A binder for this site on the antibiotic biosynthesis monooxygenase from Stackebrandtia has to satisfy two kinds of surface at once. One is helical, with methionine, tryptophan and proline side chains set among polar groups. The other is a β-strand flanked by aspartates, whose backbone offers hydrogen bonds that pay for the water they displace only when well aligned.

The target sequence is: MFIQIVQAETSDADELKAAFDHWLEHLAPDAIGWLGTTAGVTADNKFIALVRFTSVEDARANSNRPEQHNWWMETSKLFSGDVVFHDCTKTLKFLDGGSDDAGFVQVMQGPVSDVAKLETAQEQATEVMTEFRPEIIGSNIAIHPDRQHYTEAIYFTSEAAAREGEKKEPPQELKDLFDEDEMTPESMTFFDLTDPWLHSL

The starting nanobody, numbered sequentially along its chain, is: EVQLVESGGGLVQPGGSLRLSCAASGYTSDIIFMGWYRQAPGKGREFVAAINTFGSTAYADSVKGRFTISRDNSKNTVYLQMNSLRAEDTAVYYCAALSPYGDGRFYWGQGTQVTVSS

Here is the predicted structure of the unmutated complex.
Amino acid sequence: MFIQIVQAETSDADELKAAFDHWLEHLAPDAIGWLGTTAGVTADNKFIALVRFTSVEDARANSNRPEQHNWWMETSKLFSGDVVFHDCTKTLKFLDGGSDDAGFVQVMQGPVSDVAKLETAQEQATEVMTEFRPEIIGSNIAIHPDRQHYTEAIYFTSEAAAREGEKKEPPQELKDLFDEDEMTPESMTFFDLTDPWLHSL
Amino acid sequence: EVQLVESGGGLVQPGGSLRLSCAASGYTSDIIFMGWYRQAPGKGREFVAAINTFGSTAYADSVKGRFTISRDNSKNTVYLQMNSLRAEDTAVYYCAALSPYGDGRFYWGQGTQVTVSS
């Protein structure tokens, strides 16, 4: 699975939602290798999307379609600054990955020093995490092309359940599996999607 | 990396014309469109015109019929022909390019001043 991360600033969240809905209605039926999209705009006007494809080759083929270029050209009018892309060929998932039934999605970005260690830790943490945070119904992790950063979308049943779970102290087993020095407020960026845009095939 | 260099700005009377140019260099093969934004003093940056690699164009309503975007055969240089210029067209004009692949982003030029004044 391939994930393209897209992030930008916008003051036009409603118009951007309309552009996303237009893409779903007119472009998605013929999209090459598209599996689904998780996207939204935060309360402080930050847009983020995780666009899932079967492969980087299918994502590239889809991006080369004239209709996709036109859609990007029109949609880019809605961004007030830089647009940034990360093409992630290394992806991990918790449980079945994303869920269109999520009531809240939190996207996190941070450093990773050892991708193989992260993958092993993610596999070993599954049972403990399911017991510790049952409100997490899945996640997708996308390793950035530099292999020094990641983006993770975490799918929660609801924001209320997510915030309640934040109050809990993690068990030592989870602390031992993940590098706490890489998971600090100073090293992490968060995107809280209280009205996430969720669509999967 | 992509670098964008604008030229062709200047001072012109109302009703006059200017032609802006923007040359892209570096990793240009992945650019899917190039275009122009402008920023007047005390205002945000606004879209003006764009052209994609397939030749399709888009314009802001405020410039439609007066401005024409085009490109050269290499697709690495775009032009903005600005006719029937008005005082409200006074701004810094920025070339922009979107490259959505790998560590993709919007790329911006340094800007060129266009002043419409009698």

All structures and effects on binding described here are plausible estimates from structure prediction, and none has been measured.

In the starting complex, the binder's CDR1 and CDR2 lie against the target helix bearing Pro66, His69, Asn70, Trp72 and Met73. CDR3 pairs its backbone with target Val83, Phe85 and Asp87. Each variant is compared with its parent, the best design up to that point.

N52R, in CDR2, is predicted to be strongly deleterious. Binder Asn52 hydrogen-bonds to target Asn70 and rests against Met73, whereas the arginine variant cannot be placed reliably. A long, charged side chain probably fits poorly where a compact amide sits close to the helix.

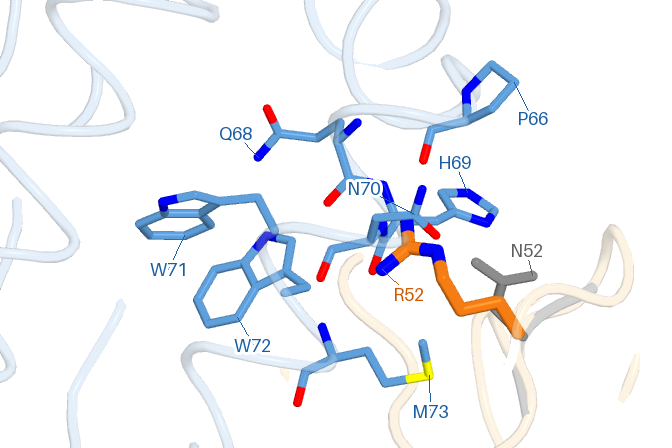
N52R is overlaid on the parent's pose near target His69, Asn70 and Met73, with the old side chain gray, the new one orange and target residues blue. Throughout, dashed lines are the polar contacts of just the one model drawn; the discussion ignores those that don't recur across predictions.

With N52L/R105K, the modelled interaction gets much weaker. No dependable binding mode emerges. Leucine cannot reproduce the hydrogen bond from Asn52 to target Asn70, and lysine may not sustain the salt bridge from CDR3 Arg105 to target Asp82, but their effects cannot be separated.

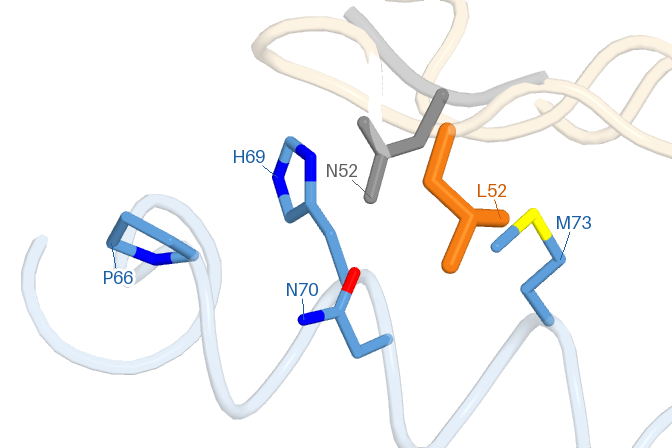
N52L is superimposed on the parent's pose beside target His69, Asn70 and Met73.

A58Y, also in CDR2, is predicted to be highly deleterious. The alanine methyl touches target Met73, while the tyrosine variant has no well-defined placement. The rigid ring may be too large for the space beside the helix.

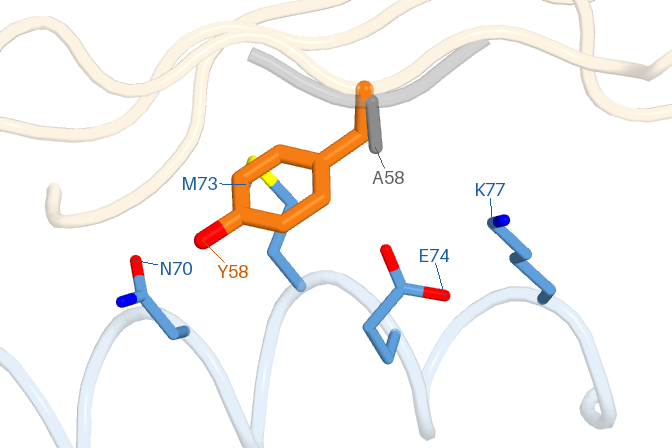
A58Y is laid onto the parent's pose near target Met73, Glu74 and Lys77.

D103E, in CDR3, makes the modelled interaction stronger. Aspartate only lies against target Pro145; glutamate keeps that contact and also packs against and hydrogen-bonds to His86. The extra methylene apparently brings the same carboxylate within reach of a partner. This variant becomes the parent.

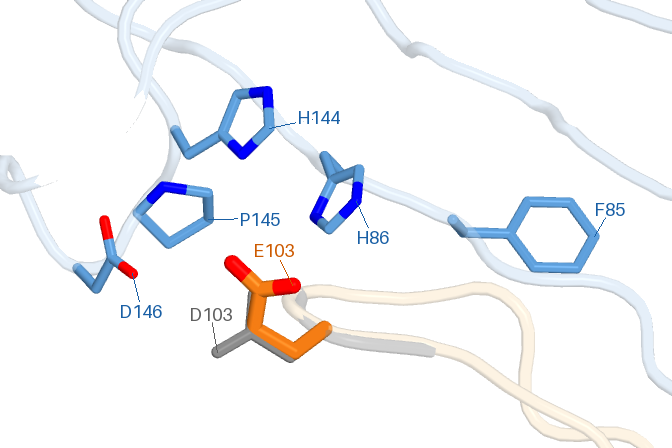
D103E is shown with target His86, Pro145 and Asp146.

For F54K, the predicted effect is severely deleterious. The CDR2 phenylalanine covers target Pro66 and His69, and with lysine the binding mode becomes uncertain. Proline and histidine rings both pack well against an aromatic face, which a flexible, charged chain presumably cannot replace.

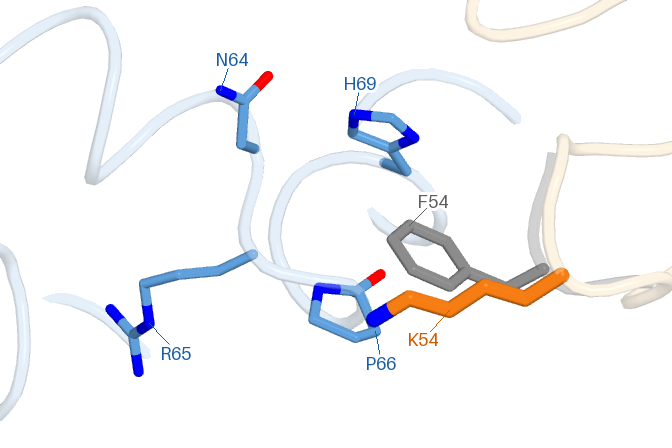
F54K is overlaid on the parent's pose beside target Pro66 and His69.

F54Y is predicted to be neutral. Tyrosine preserves the packing on target Pro66 and His69 and adds a hydrogen bond to the backbone of Asn64. That bond may merely repay the cost of taking the hydroxyl out of water, and the parent keeps phenylalanine.

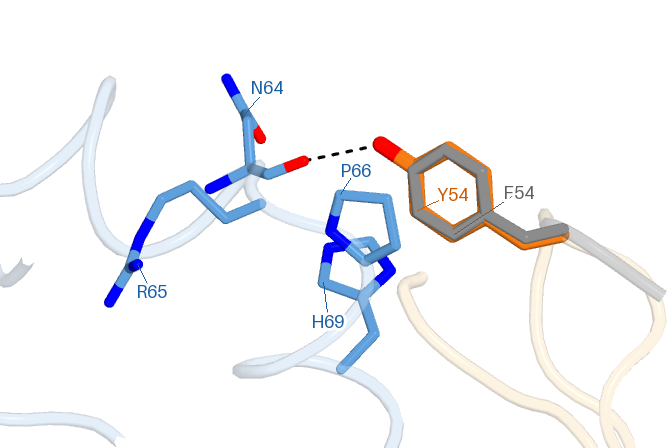
F54Y is shown with target Asn64, Pro66 and His69.

G102L, in CDR3, weakens the modelled interaction greatly. Leucine retains the backbone hydrogen bonding that glycine makes with target Asp87, so the contacts do not explain the loss. One possibility is that the loop needs a conformation that is comfortable only for glycine.

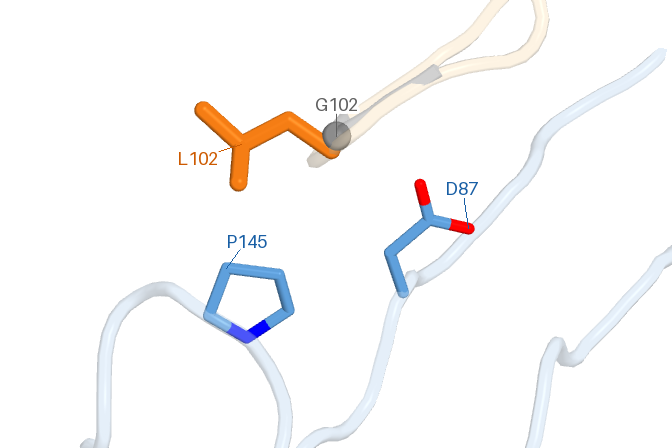
G102L is shown near target Asp87 and Pro145.

The CDR1 substitution D30Y is predicted to be strongly deleterious. In the current parent, Asp30 forms a salt bridge with target Arg60, whereas tyrosine finds no lasting partner. Losing this charge pair is the likely cause, and a salt bridge regained between binder Arg105 and target Asp82 does not compensate.

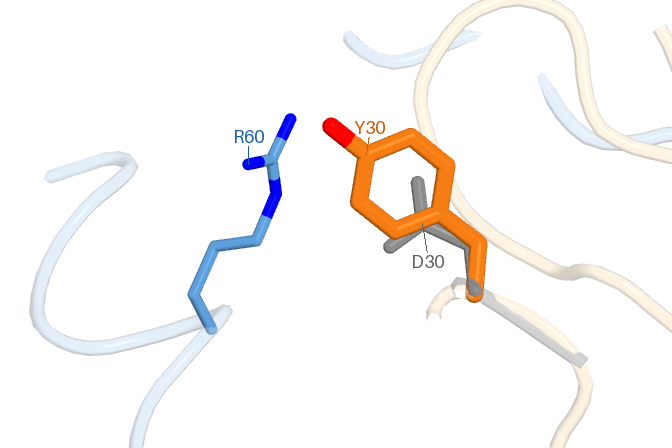
D30Y is shown beside target Arg60.

With S56D/F106L, the modelled interaction gets stronger. In CDR2, Ser56 only grazes target Asn70 and Met73 in this parent, while aspartate packs against Asn70 and hydrogen-bonds to it. In CDR3, leucine gives up the contacts of Phe106 with target Ser76 and Asp82, but stays against Val83 and forms a backbone hydrogen bond with it. Binder Phe33 also gains contact with target Trp72. A smaller side chain may let the strands pair more closely, although neither substitution can be credited alone. Both are carried forward.

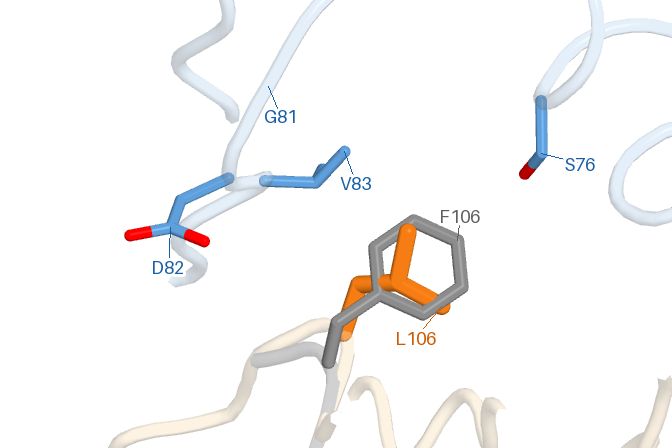
F106L is shown with target Ser76, Asp82 and Val83.

On this new parent, F54Y is again predicted to be neutral. The ring still covers target Pro66 and His69 and the bond to the Asn64 backbone reappears, but neighbouring binder Thr53 loses its hydrogen bond to His69. Phenylalanine is retained.

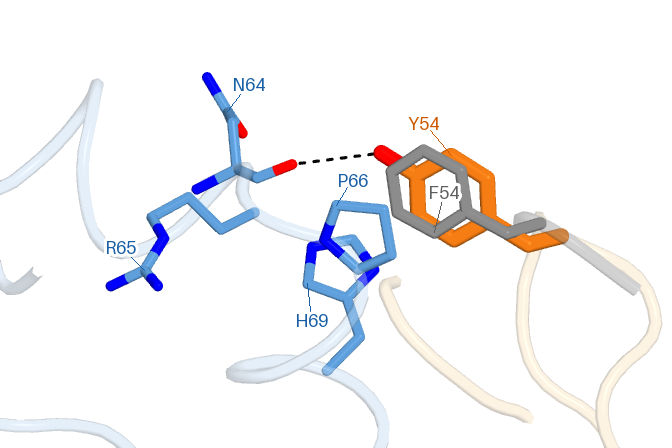
F54Y is shown in the updated parent with target Asn64, Pro66 and His69.

F54D leaves the modelled interaction far weaker. A short carboxylate replaces the ring over target Pro66 and His69, and no reliable arrangement of the complex is found. Since both charges fare badly and tyrosine is tolerated, this patch appears to want an uncharged aromatic surface.

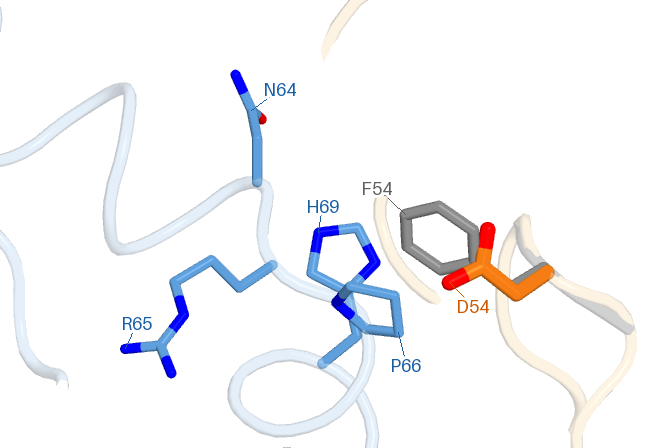
F54D is superimposed on the parent's pose near target Pro66 and His69.

D56F has essentially no effect on the modelled interaction. Phenylalanine loses the aspartate's hydrogen bond to target Asn70 but still lies against that residue. Either the bond contributes little or the larger contact surface makes up for it.

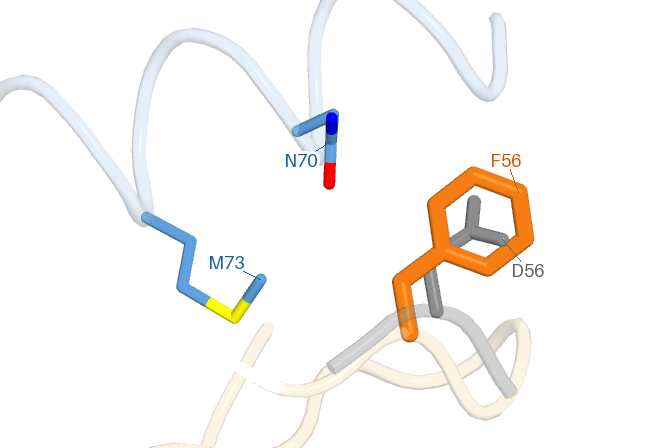
D56F is shown with target Asn70 and Met73.

D56E is likewise predicted to be neutral. Glutamate keeps the hydrogen bond to target Asn70 without the packing that aspartate provides. Position 56 thus seems permissive, and the parent retains aspartate.

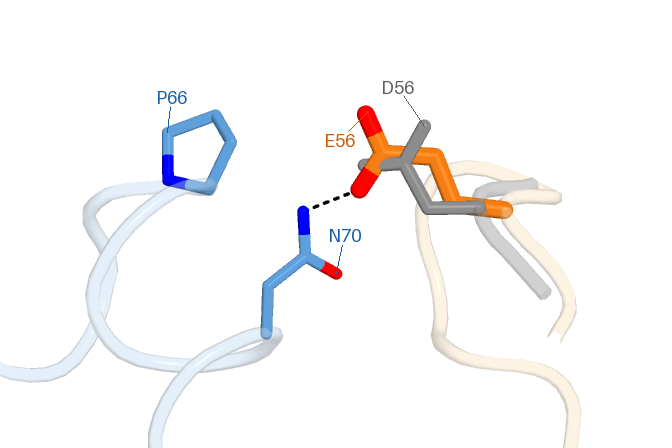
D56E is shown with target Pro66 and Asn70.

Under P100I, in CDR3, the modelled interaction is about unchanged. Like proline, isoleucine hydrogen-bonds to target Gln4 through its backbone and packs against Phe85, and it also reaches Trp72. However, binder Phe33 loses contact with Trp72, and binder Glu103 comes close to the similarly charged target Asp146. These changes may cancel, and proline stays.

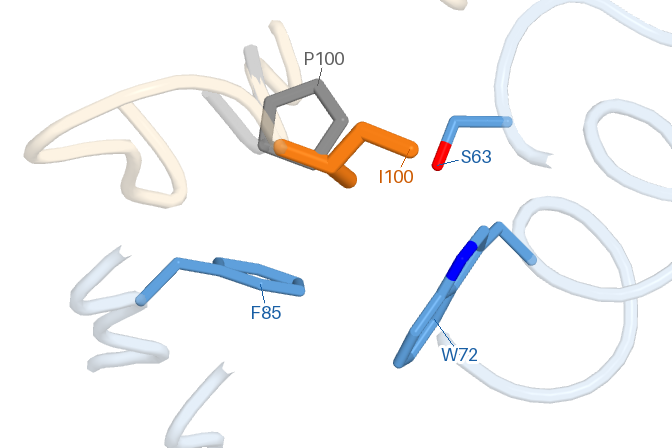
P100I is shown with target Ser63, Trp72 and Phe85.

P100W is predicted to be deleterious by a wide margin. Tryptophan lies against target Gln4, Ala59 and Ser63, abandoning the Phe85 contact and the backbone bond to Gln4. Binder Tyr101 also loses its hold on target Ser63 and Asn64, and binder Ile32 its contact with Trp72. The indole seems too bulky for a space that accepts proline or isoleucine, and so displaces its neighbours.

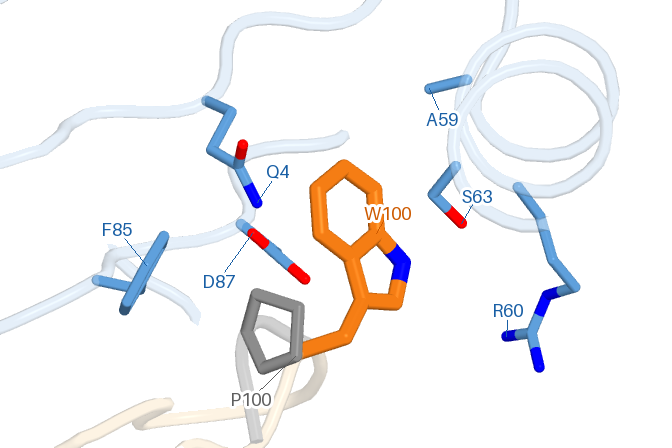
P100W is shown with target Gln4, Ala59, Ser63 and Phe85.

A58L is predicted to be beneficial. Leucine keeps the alanine's contact with target Met73 and extends to Glu74. Elsewhere, binder Tyr101 gains a hydrogen bond to target Ser63, and target Asp82 exchanges a hydrogen bond with binder Trp108 for a salt bridge with Arg105. Leucine plausibly fills space that alanine leaves empty, without the length and rigidity of tyrosine. The substitution is kept.

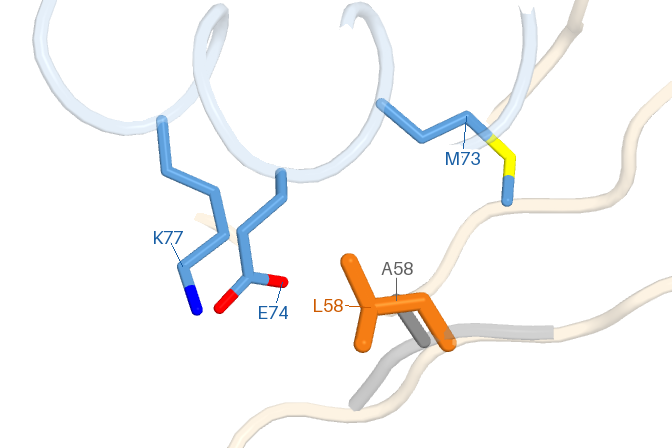
A58L is shown with target Met73, Glu74 and Lys77.

The best design overall carries S56D/A58L/D103E/F106L and is predicted to bind much more strongly than the starting nanobody, with a confidently modelled interface.

Its sequence is: EVQLVESGGGLVQPGGSLRLSCAASGYTSDIIFMGWYRQAPGKGREFVAAINTFGDTLYADSVKGRFTISRDNSKNTVYLQMNSLRAEDTAVYYCAALSPYGEGRLYWGQGTQVTVSS

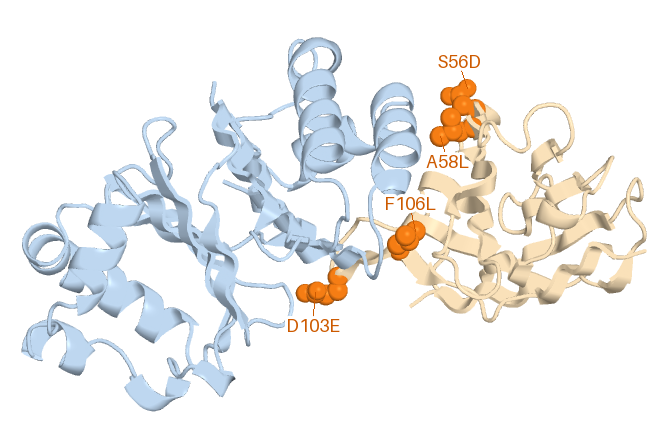
The final complex is shown with the target pale blue, the binder pale orange and side chains that differ from the start as orange spheres.

Along the target helix, the predictions favor a compact polar residue such as asparagine at binder position 52, facing Asn70, and an aromatic ring at 54, over Pro66 and His69. They favor leucine at 58, against Met73 and Glu74, while 56 accepts acidic or aromatic side chains. Binder Ile32, Phe33 and Leu98 supply packing around target Trp72, though they were not varied. Asp30 is worth keeping, even though its salt bridge to target Arg60 is not seen in every model.

Along the target strand, the predictions favor CDR3 backbone pairing, with proline or isoleucine at 100, glycine at 102 and glutamate at 103 to reach target His86. Arg105 faces target Asp82, and leucine at 106 is supported only together with Asp56. The substitutions to avoid are arginine at 52, a charge at 54, tyrosine at 30 or 58, tryptophan at 100 and leucine at 102. Overall, the site appears to favor modest extensions toward nearby partners, provided the existing ring packing and backbone hydrogen bonds are preserved.